# Editing an antibody Fv against ribosomal protein L24

The target was 50S ribosomal protein L24 from Flavobacteriales.

Target sequence: MSTIIIGNIHENIKCESFKDPETGRIRVRPLKGQGLPTNLLIECSSKERMAHLEGTKFITENVKVCKKTDGRVYLRAKDQKITKIM

Starting Fv, numbered sequentially along each chain: VH: QVQLQQSGPRLVRPSQTLSLTCAISGDSITNEDFAWSWIRQSPSRGLEWLGRTHYYFRGSNDYAVSVKSRITVNPDTSRNQFTLQLNSVTPEDTALYYCARLDIVFLFPDIWGQGTLVTVSS VL: QSALTQPASVSGSPGQSITISCTGTSSDVGFEFPVSWYQQHPDKAPKVLLYEVSKRASGVSSRFSGSKSGNTASLTISGLQAEDQADYHCSSYTKSATLVFGGGTKLTVL

Predicted complex (target, then binder):
């Protein structure tokens, strides 16, 4: 289990889209087994995640661990880019 | 402990359909963590990935461009296996065919079948 | 034609180290996708050695290591042994969600 440190970069993180049951928005989260909590959301291209069915698998070049002003931790995909793998 | 056992004919005539089966033991065809692939090997082309199926995305399988118009890969949950169908074969399809389990998190074939040498000739 | 280029052959003596390269184009395979390495003895299926550039598969000796610089991945085998004589393949994913393999490298141990 990896320690989550703000500012750290994690390479080649695989992720999936899902529908947030509370808001109905399509969100993206890391797949399990990569040393990242699966409840972290990945900030990435809205166009790309909306172009595919819910549950589509993607890969990032990397993600950076970030923190919002309100304290919430999230992941930012390099260049906002996700690439469909399945 | 996970094993892939291949079966199918070893000689196929040109223009016919090549059909191979890969039986899975120690894992399930419906395991969402893996996709199921066919790969072939020949002296002229080396290792060539042909395509894959994932049970939960089987309506949108991915296939190599070189065979996309002729290939179908299907899962079979009742027998815990998956198949390759390659239509309209030519002698260029002669190769050693492998099935393989593909880890979808790390994107590599981790378990391979024993291989089936298929000859396409008159 | 493969999008991943490997040398056709390399050789080394027992106890030495050798390195096998795998070079991709930045437009097709790019190193935003992980590279894997496989060993294949005659008449056997390939066996995965490394994935994610440098992670060893279960049961693989620490004599096998991997690295990446730019669009070139490298497999290094240290302390060469006779049983390391085999073909070695690399693979990566493409931007079209397909898997591609390098042309393979024949390692001879003298």
């Amino acid at each position: 289990m990896s320690t989550i440190i703000i500012g750290n970069i994690h390479e080649n993180i695989k992720c999936e889209s899902f529908k947030d049951p509370e808001t109905g928005r399509i969100r993206v989260r890391p797949l399990k087994g990569q040393g990242l909590p699966t409840n972290l959301l990945i900030e990435c291209s809205s166009k790309e995640r909306m172009a595919h069915l819910e549950g589509t698998k993607f890969i990032t070049e990397n993600v950076k661990v970030c923190k919002k002003t309100d304290g919430r931790v999230y992941l930012r995909a390099k260049d906002q880019k996700i690439t469909k793998i399945m | 402990q996970v094993q892939l056992q291949q079966s199918g004919p070893r000689l196929v005539r040109p223009s016919q359909t090549l059909s191979l089966t890969c039986a899975i033991s120690g894992d399930s065809i419906t395991n969402e963590d893996f996709a199921w692939s066919w790969i072939r090997q020949s002296p002229s082309r080396g290792l060539e990935w042909l395509g894959r199926t994932h049970y939960y995305f089987r309506g949108s399988n991915d296939y190599a461009v070189s065979v996309k118009s002729r290939i179908t890969v299907n899962p079979d949950t009742s027998r815990n296996q998956f198949t390759l169908q390659l239509n309209s074969v030519t002698p260029e399809d002669t190769a050693l065919y492998y099935c393989a389990r593909l880890d979808i998190v790390f994107l590599f074939p981790d378990i391979w079948g024993q291989g089936t040498l298929v000859t396409v000739s008159s | 034609q493969s999008a991943l280029t490997q040398p056709a052959s390399v050789s080394g003596s027992p106890g030495q180290s050798i390195t096998i390269s795998c070079t991709g184009t930045s437009s097709d395979v790019g190193f935003e996708f992980p590279v894997s390495w496989y060993q294949q003895h005659p008449d056997k299926a390939p066996k995965v050695l490394l994935y994610e550039v440098s992670k060893r598969a279960s049961g693989v000796s620490s004599r096998f290591s991997g690295s990446k610089s730019g669009n070139t991945a490298s497999l290094t085998i240290s302390g060469l042994q006779a049983e390391d004589q085999a073909d070695y393949h690399c693979s990566s994913y493409t931007k079209s969600a397909t898997l591609v393999f390098g042309g393979g490298t024949k390692l001879t141990v003298l």

All structures and outcomes here were predicted by computer, and none was measured in a laboratory.

## VL E32->G

VL E32, in CDR-L1, made a backbone hydrogen bond to target N12 and a salt bridge with K81, but also lay against the target's negatively charged E61. With glycine, predicted affinity rose, and this design became the parent sequence.

G32 only grazed target N12 and I59, while VH F57 gained contact with target T56 and VH I104 with target K57. Relief of charge repulsion, or a more flexible loop, may have outweighed the lost bonds.

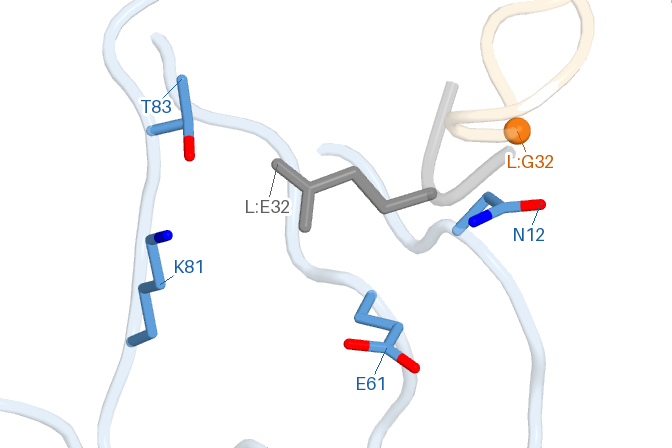
VL E32->G, with the old residue gray, the new one orange, and target N12, E61, K81 and T83 blue. These views use one predicted model apiece and draw its polar contacts as dashes; the text goes by what most predictions agree on, which may be fewer bonds.

## VH R52->Q + VH V105->I + VL P34->G

VH R52 hydrogen-bonded to the backbone of target I85 and rested on M86. VH V105 lay against target L31 and Q34, and VL P34 brushed target K14. Computed binding went down sharply, and the parent sequence was kept.

The complex could not be modelled reliably, so no contacts explained the loss, and no single edit could be blamed.

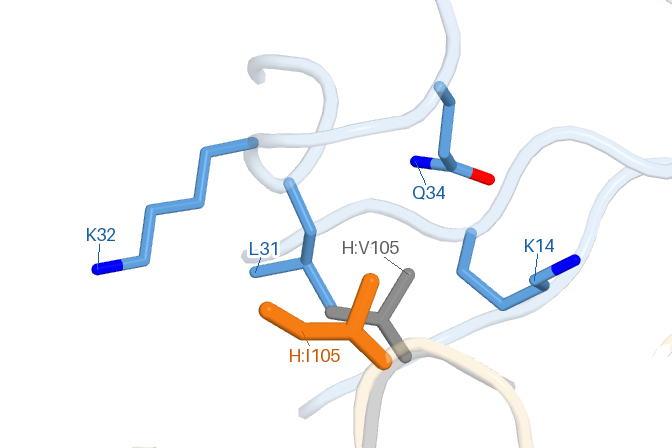
VH V105->I, overlaid on the parent's pose, with target K14, L31, K32 and Q34.

## VL K55->T + VL Y93->Q + VL A97->P

VL K55 had no lasting contact with the target. In CDR-L3, Y93 and A97 both touched target I85, and Y93 also hydrogen-bonded to its backbone. Predicted affinity fell steeply, and the edits were dropped.

No dependable structure emerged. Disturbed packing around target I85 was a plausible cause, although the edits' effects could not be separated.

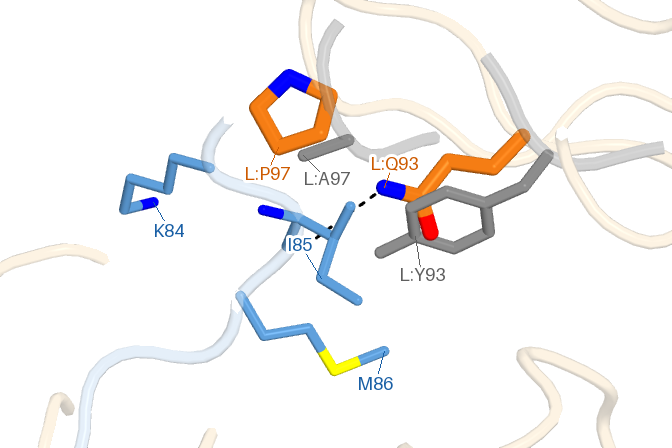
VL Y93->Q + VL A97->P beside target K84, I85 and M86.

## VH D33->K

VH D33, in CDR-H1, formed a salt bridge with target K32. Reversing its charge sent computed binding far down, so aspartate stayed.

The Fv's placement became uncertain. Lysine probably turned an attraction into a repulsion between positive charges.

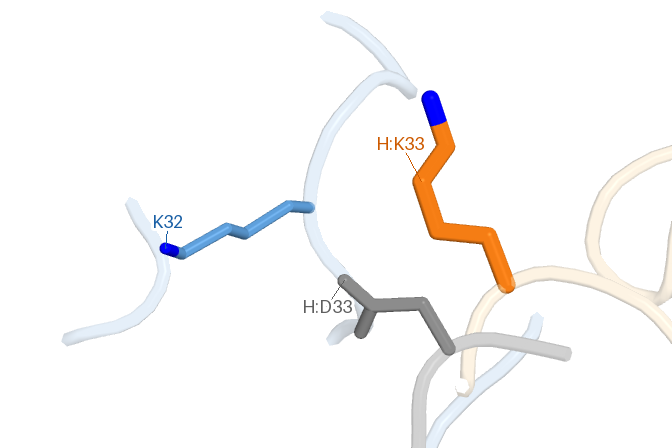
VH D33->K beside target K32.

## VL Y93->E

This design changed only VL Y93, which lay against target I85 and bonded to its backbone. A large fall in predicted affinity followed, and tyrosine was retained.

There was no reliable complex to inspect. Glutamate, charged and lacking a ring, was probably a poor cover for the hydrophobic isoleucine, and its carboxylate could not donate a hydrogen bond as tyrosine's hydroxyl could.

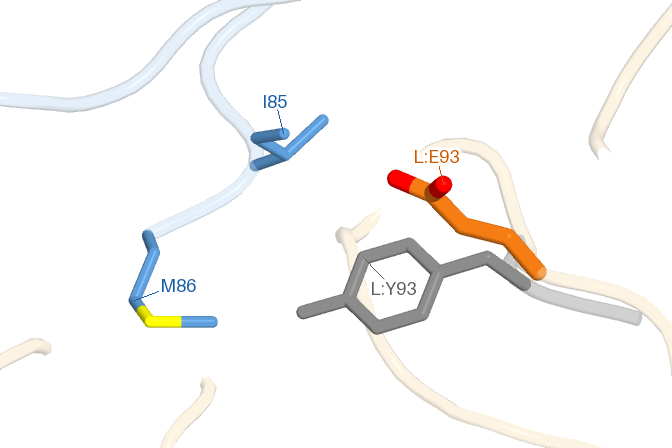
VL Y93->E, overlaid on the parent's pose, with target I85 and M86.

## VH F57->L

VH F57, in CDR-H2, rested on target G55 and T56. With leucine, computed binding went up markedly, and the edit joined VL E32->G in the parent sequence.

L57 kept those contacts and also reached target L53, K57 and M86. Elsewhere, VH D62 gained a salt bridge with target K84 and VL F31 engaged target N12 and I59, though VL E52 lost its bridge to target K14. The smaller, branched side chain seemed to fit where a flat ring could not.

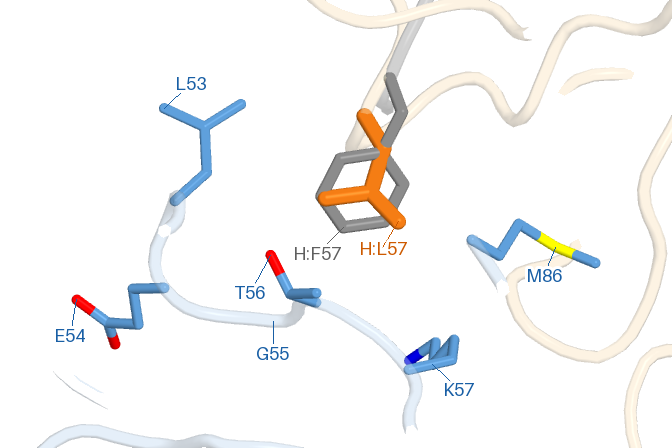
VH F57->L among target L53, G55, T56, K57 and M86.

## VL P34->W

VL P34, in CDR-L1, made only glancing contact with target K14. Tryptophan there made predicted affinity fall a long way, and it was not kept.

No trustworthy arrangement of the complex was found. The bulky indole may have needed more room than this site offered.

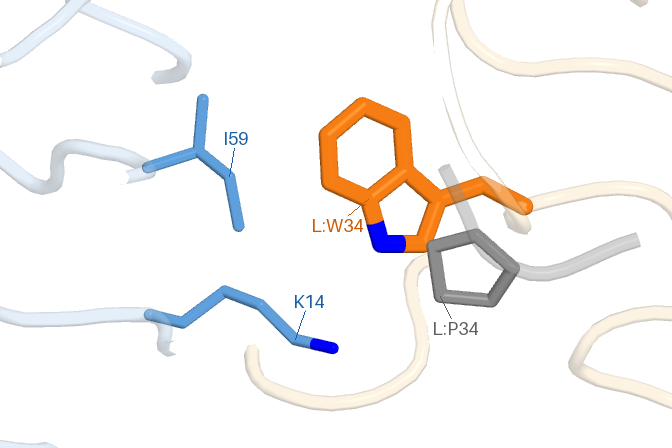
VL P34->W near target K14 and I59.

## VL F33->T

The ring of VL F33, in CDR-L1, lay against target I59 and I85. Computed binding went down heavily with threonine, leaving the parent sequence unchanged.

T33 merely brushed target N12. VL E52 regained its bridge to target K14, but VH L57 lost target L53, G55 and T56. Removing hydrophobic cover with nothing to replace it apparently loosened the interface across both chains.

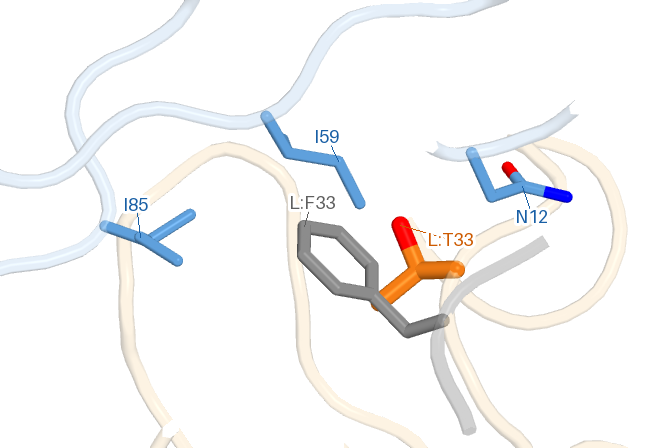
VL F33->T with target N12, I59 and I85.

## VH R52->S

In this parent sequence, VH R52 of CDR-H2 leaned on target M86. Predicted affinity fell when it was shortened to serine, so arginine remained.

S52 made no persistent contact. VH A35 and H54 also lost target M86, although VH D62 picked it up. Arginine's long side chain probably helped seat the methionine among its neighbours.

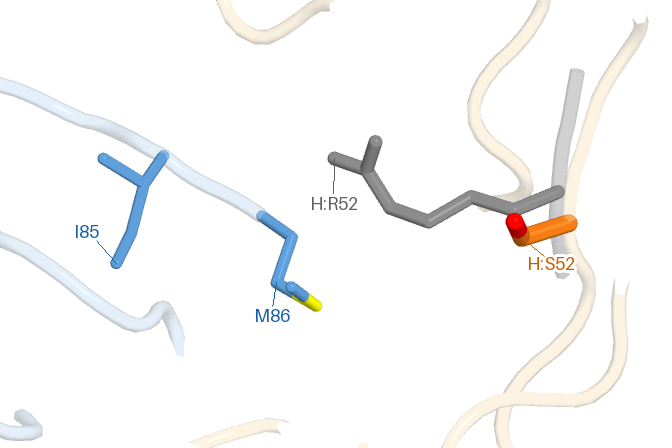
VH R52->S beside target I85 and M86.

## VL G32->R + VL F33->N + VL Y93->D

VL G32 grazed target N12, VL F33 covered target I59 and I85, and VL Y93 held I85 through packing and a hydrogen bond. Together, the edits drove computed binding far down, and none was carried forward.

The Fv shifted on the target. VL R32 formed a salt bridge with target E48 and VL D93 with target K84, while VL N33 found no regular partner. VH D33 lost target K32, and VH L57 lost target L53 and G55. The new charge pairs seemingly could not repay what was given up.

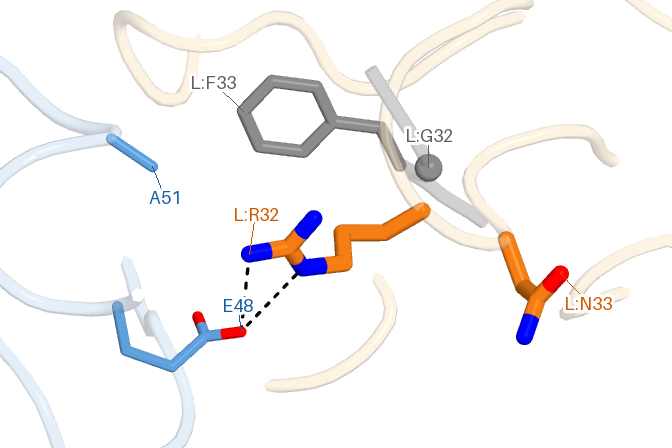
VL G32->R + VL F33->N near target E48 and A51, with the parent overlaid on the new pose.

## VH A35->K

The small VH A35, in CDR-H1, touched target M86. Predicted affinity fell sharply with lysine, which was discarded.

K35 still touched the methionine, but VH R52 and H54 no longer did, and VH L57 lost target K57. A long, charged side chain probably crowded the site around target M86.

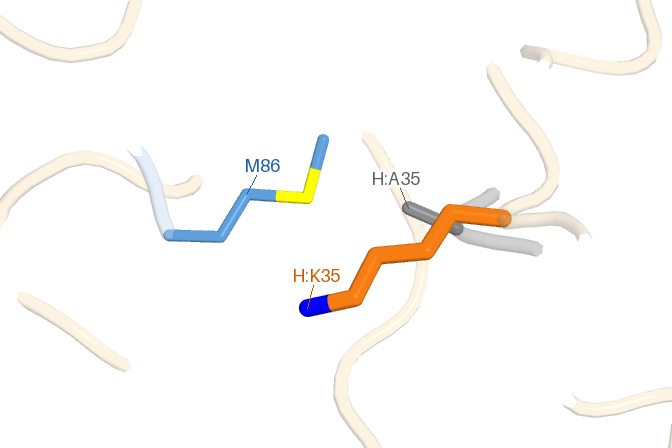
VH A35->K beside target M86.

## VH P109->L + VL F33->N + VL P34->L

VH P109, in CDR-H3, had no stable target contact. VL F33 covered target I59 and I85, and VL P34 skimmed target K14. Computed binding went up, and all three edits entered the parent sequence.

VL L34 now lay against target I59, whereas VL N33 only grazed target N12 and VH L109 made no lasting contact. VL F31 traded its backbone hydrogen bond to target N12 for contact with T83, and VL E52 recovered its bridge to target K14. VL L34 may have taken over the phenylalanine's role at I59, which would explain the contrast with VL F33->T, but no design isolated its effect.

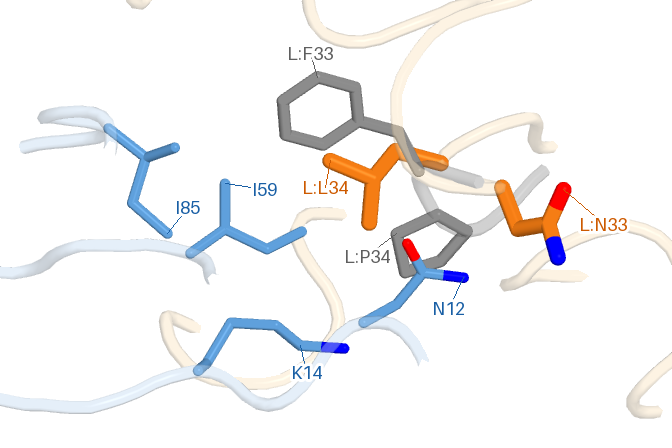
VL F33->N + VL P34->L with target N12, K14, I59 and I85.

## VH V105->M + VH L107->A + VL F31->W

In CDR-H3, VH V105 made a backbone hydrogen bond to target K14 and touched L31 and Q34, while VH L107 met target I85. VL F31 rested on target I59 and T83. The fall in predicted affinity was large, and the parent sequence stood.

The modelled complex was too uncertain to interpret. Crowding by the larger residues or a gap left by alanine could each have contributed.

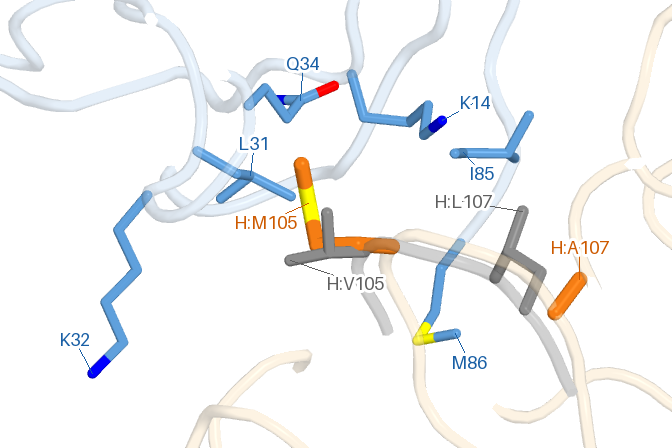
VH V105->M + VH L107->A, overlaid on the parent's pose, with target K14, L31, Q34 and I85.

## VH L57->Y

VH L57 sat against target L53, G55, T56, K57 and M86. With tyrosine in its place, computed binding went down steeply, so leucine was kept.

Y57 reached only target G55 and K57. VH R52 lost its hydrogen bond to target I85, VH H54 its contact with target M86, and VH D62 its bridge to target K84. As with phenylalanine, an aromatic ring appeared to suit this surface less well than leucine.

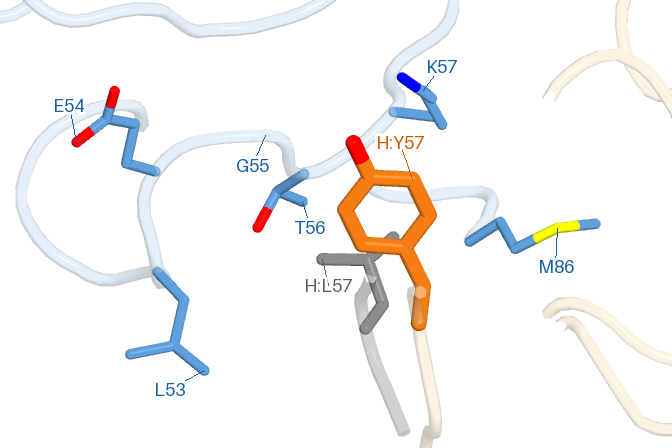
VH L57->Y among target L53, G55, T56, K57 and M86.

## VL L34->E

VL L34 lay against target I59. Glutamate brought a large fall in predicted affinity and was not adopted.

Yet E34 still touched I59 and added a hydrogen bond to target N12 and a salt bridge with target K14. VL N33 and E52 also gained bonds to target N12. The contacts did not explain the outcome, though stripping water from a carboxylate beside isoleucine may have been costly.

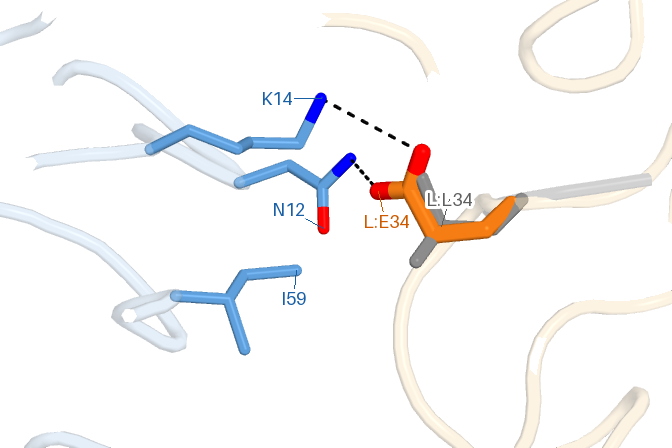
VL L34->E with target N12, K14 and I59.

## VH F57->L + VH P109->L + VL E32->G + VL F33->N + VL P34->L

The best design overall carried these five edits. Its predicted affinity was far above that of the start, and its interface was modelled with confidence.

Final sequence: VH: QVQLQQSGPRLVRPSQTLSLTCAISGDSITNEDFAWSWIRQSPSRGLEWLGRTHYYLRGSNDYAVSVKSRITVNPDTSRNQFTLQLNSVTPEDTALYYCARLDIVFLFLDIWGQGTLVTVSS VL: QSALTQPASVSGSPGQSITISCTGTSSDVGFGNLVSWYQQHPDKAPKVLLYEVSKRASGVSSRFSGSKSGNTASLTISGLQAEDQADYHCSSYTKSATLVFGGGTKLTVL

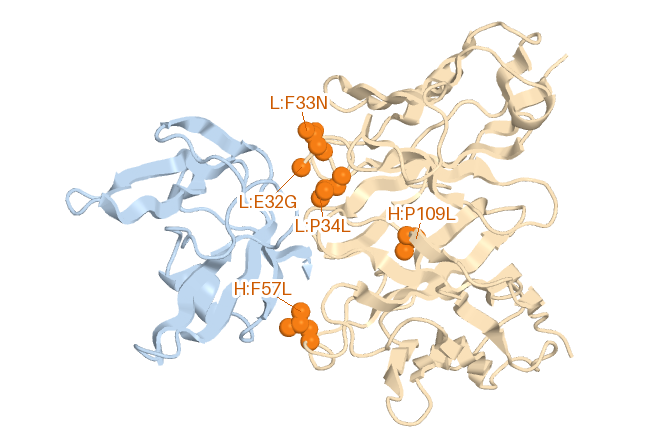
The whole final complex, with the target pale blue, the Fv pale orange, and side chains that differ from the start as orange spheres.

The predictions favored a binder that enclosed the target's C-terminal I85 and M86. VH L107, VL A97 and the hydrogen-bonding aromatic VL Y93 surrounded I85. Around M86, a small VH A35 and a long VH R52 were preferred, alongside VH H54 and I104. Leucine suited VH position 57, facing target L53 through K57, and hydrophobic VL F31 and L34 covered target I59. VH V105 lay against target L31 and Q34, while acidic VH D33, VH D62 and VL E52 paired with target K32, K84 and K14, respectively.

The predictions disfavored aromatic rings at VH 57, lysine at VH 33 or 35, tryptophan at VL 34, and glutamate at VL 32, 34 or 93. Where hydrophobic packing of a suitable size was in place, they favored keeping it over adding salt bridges.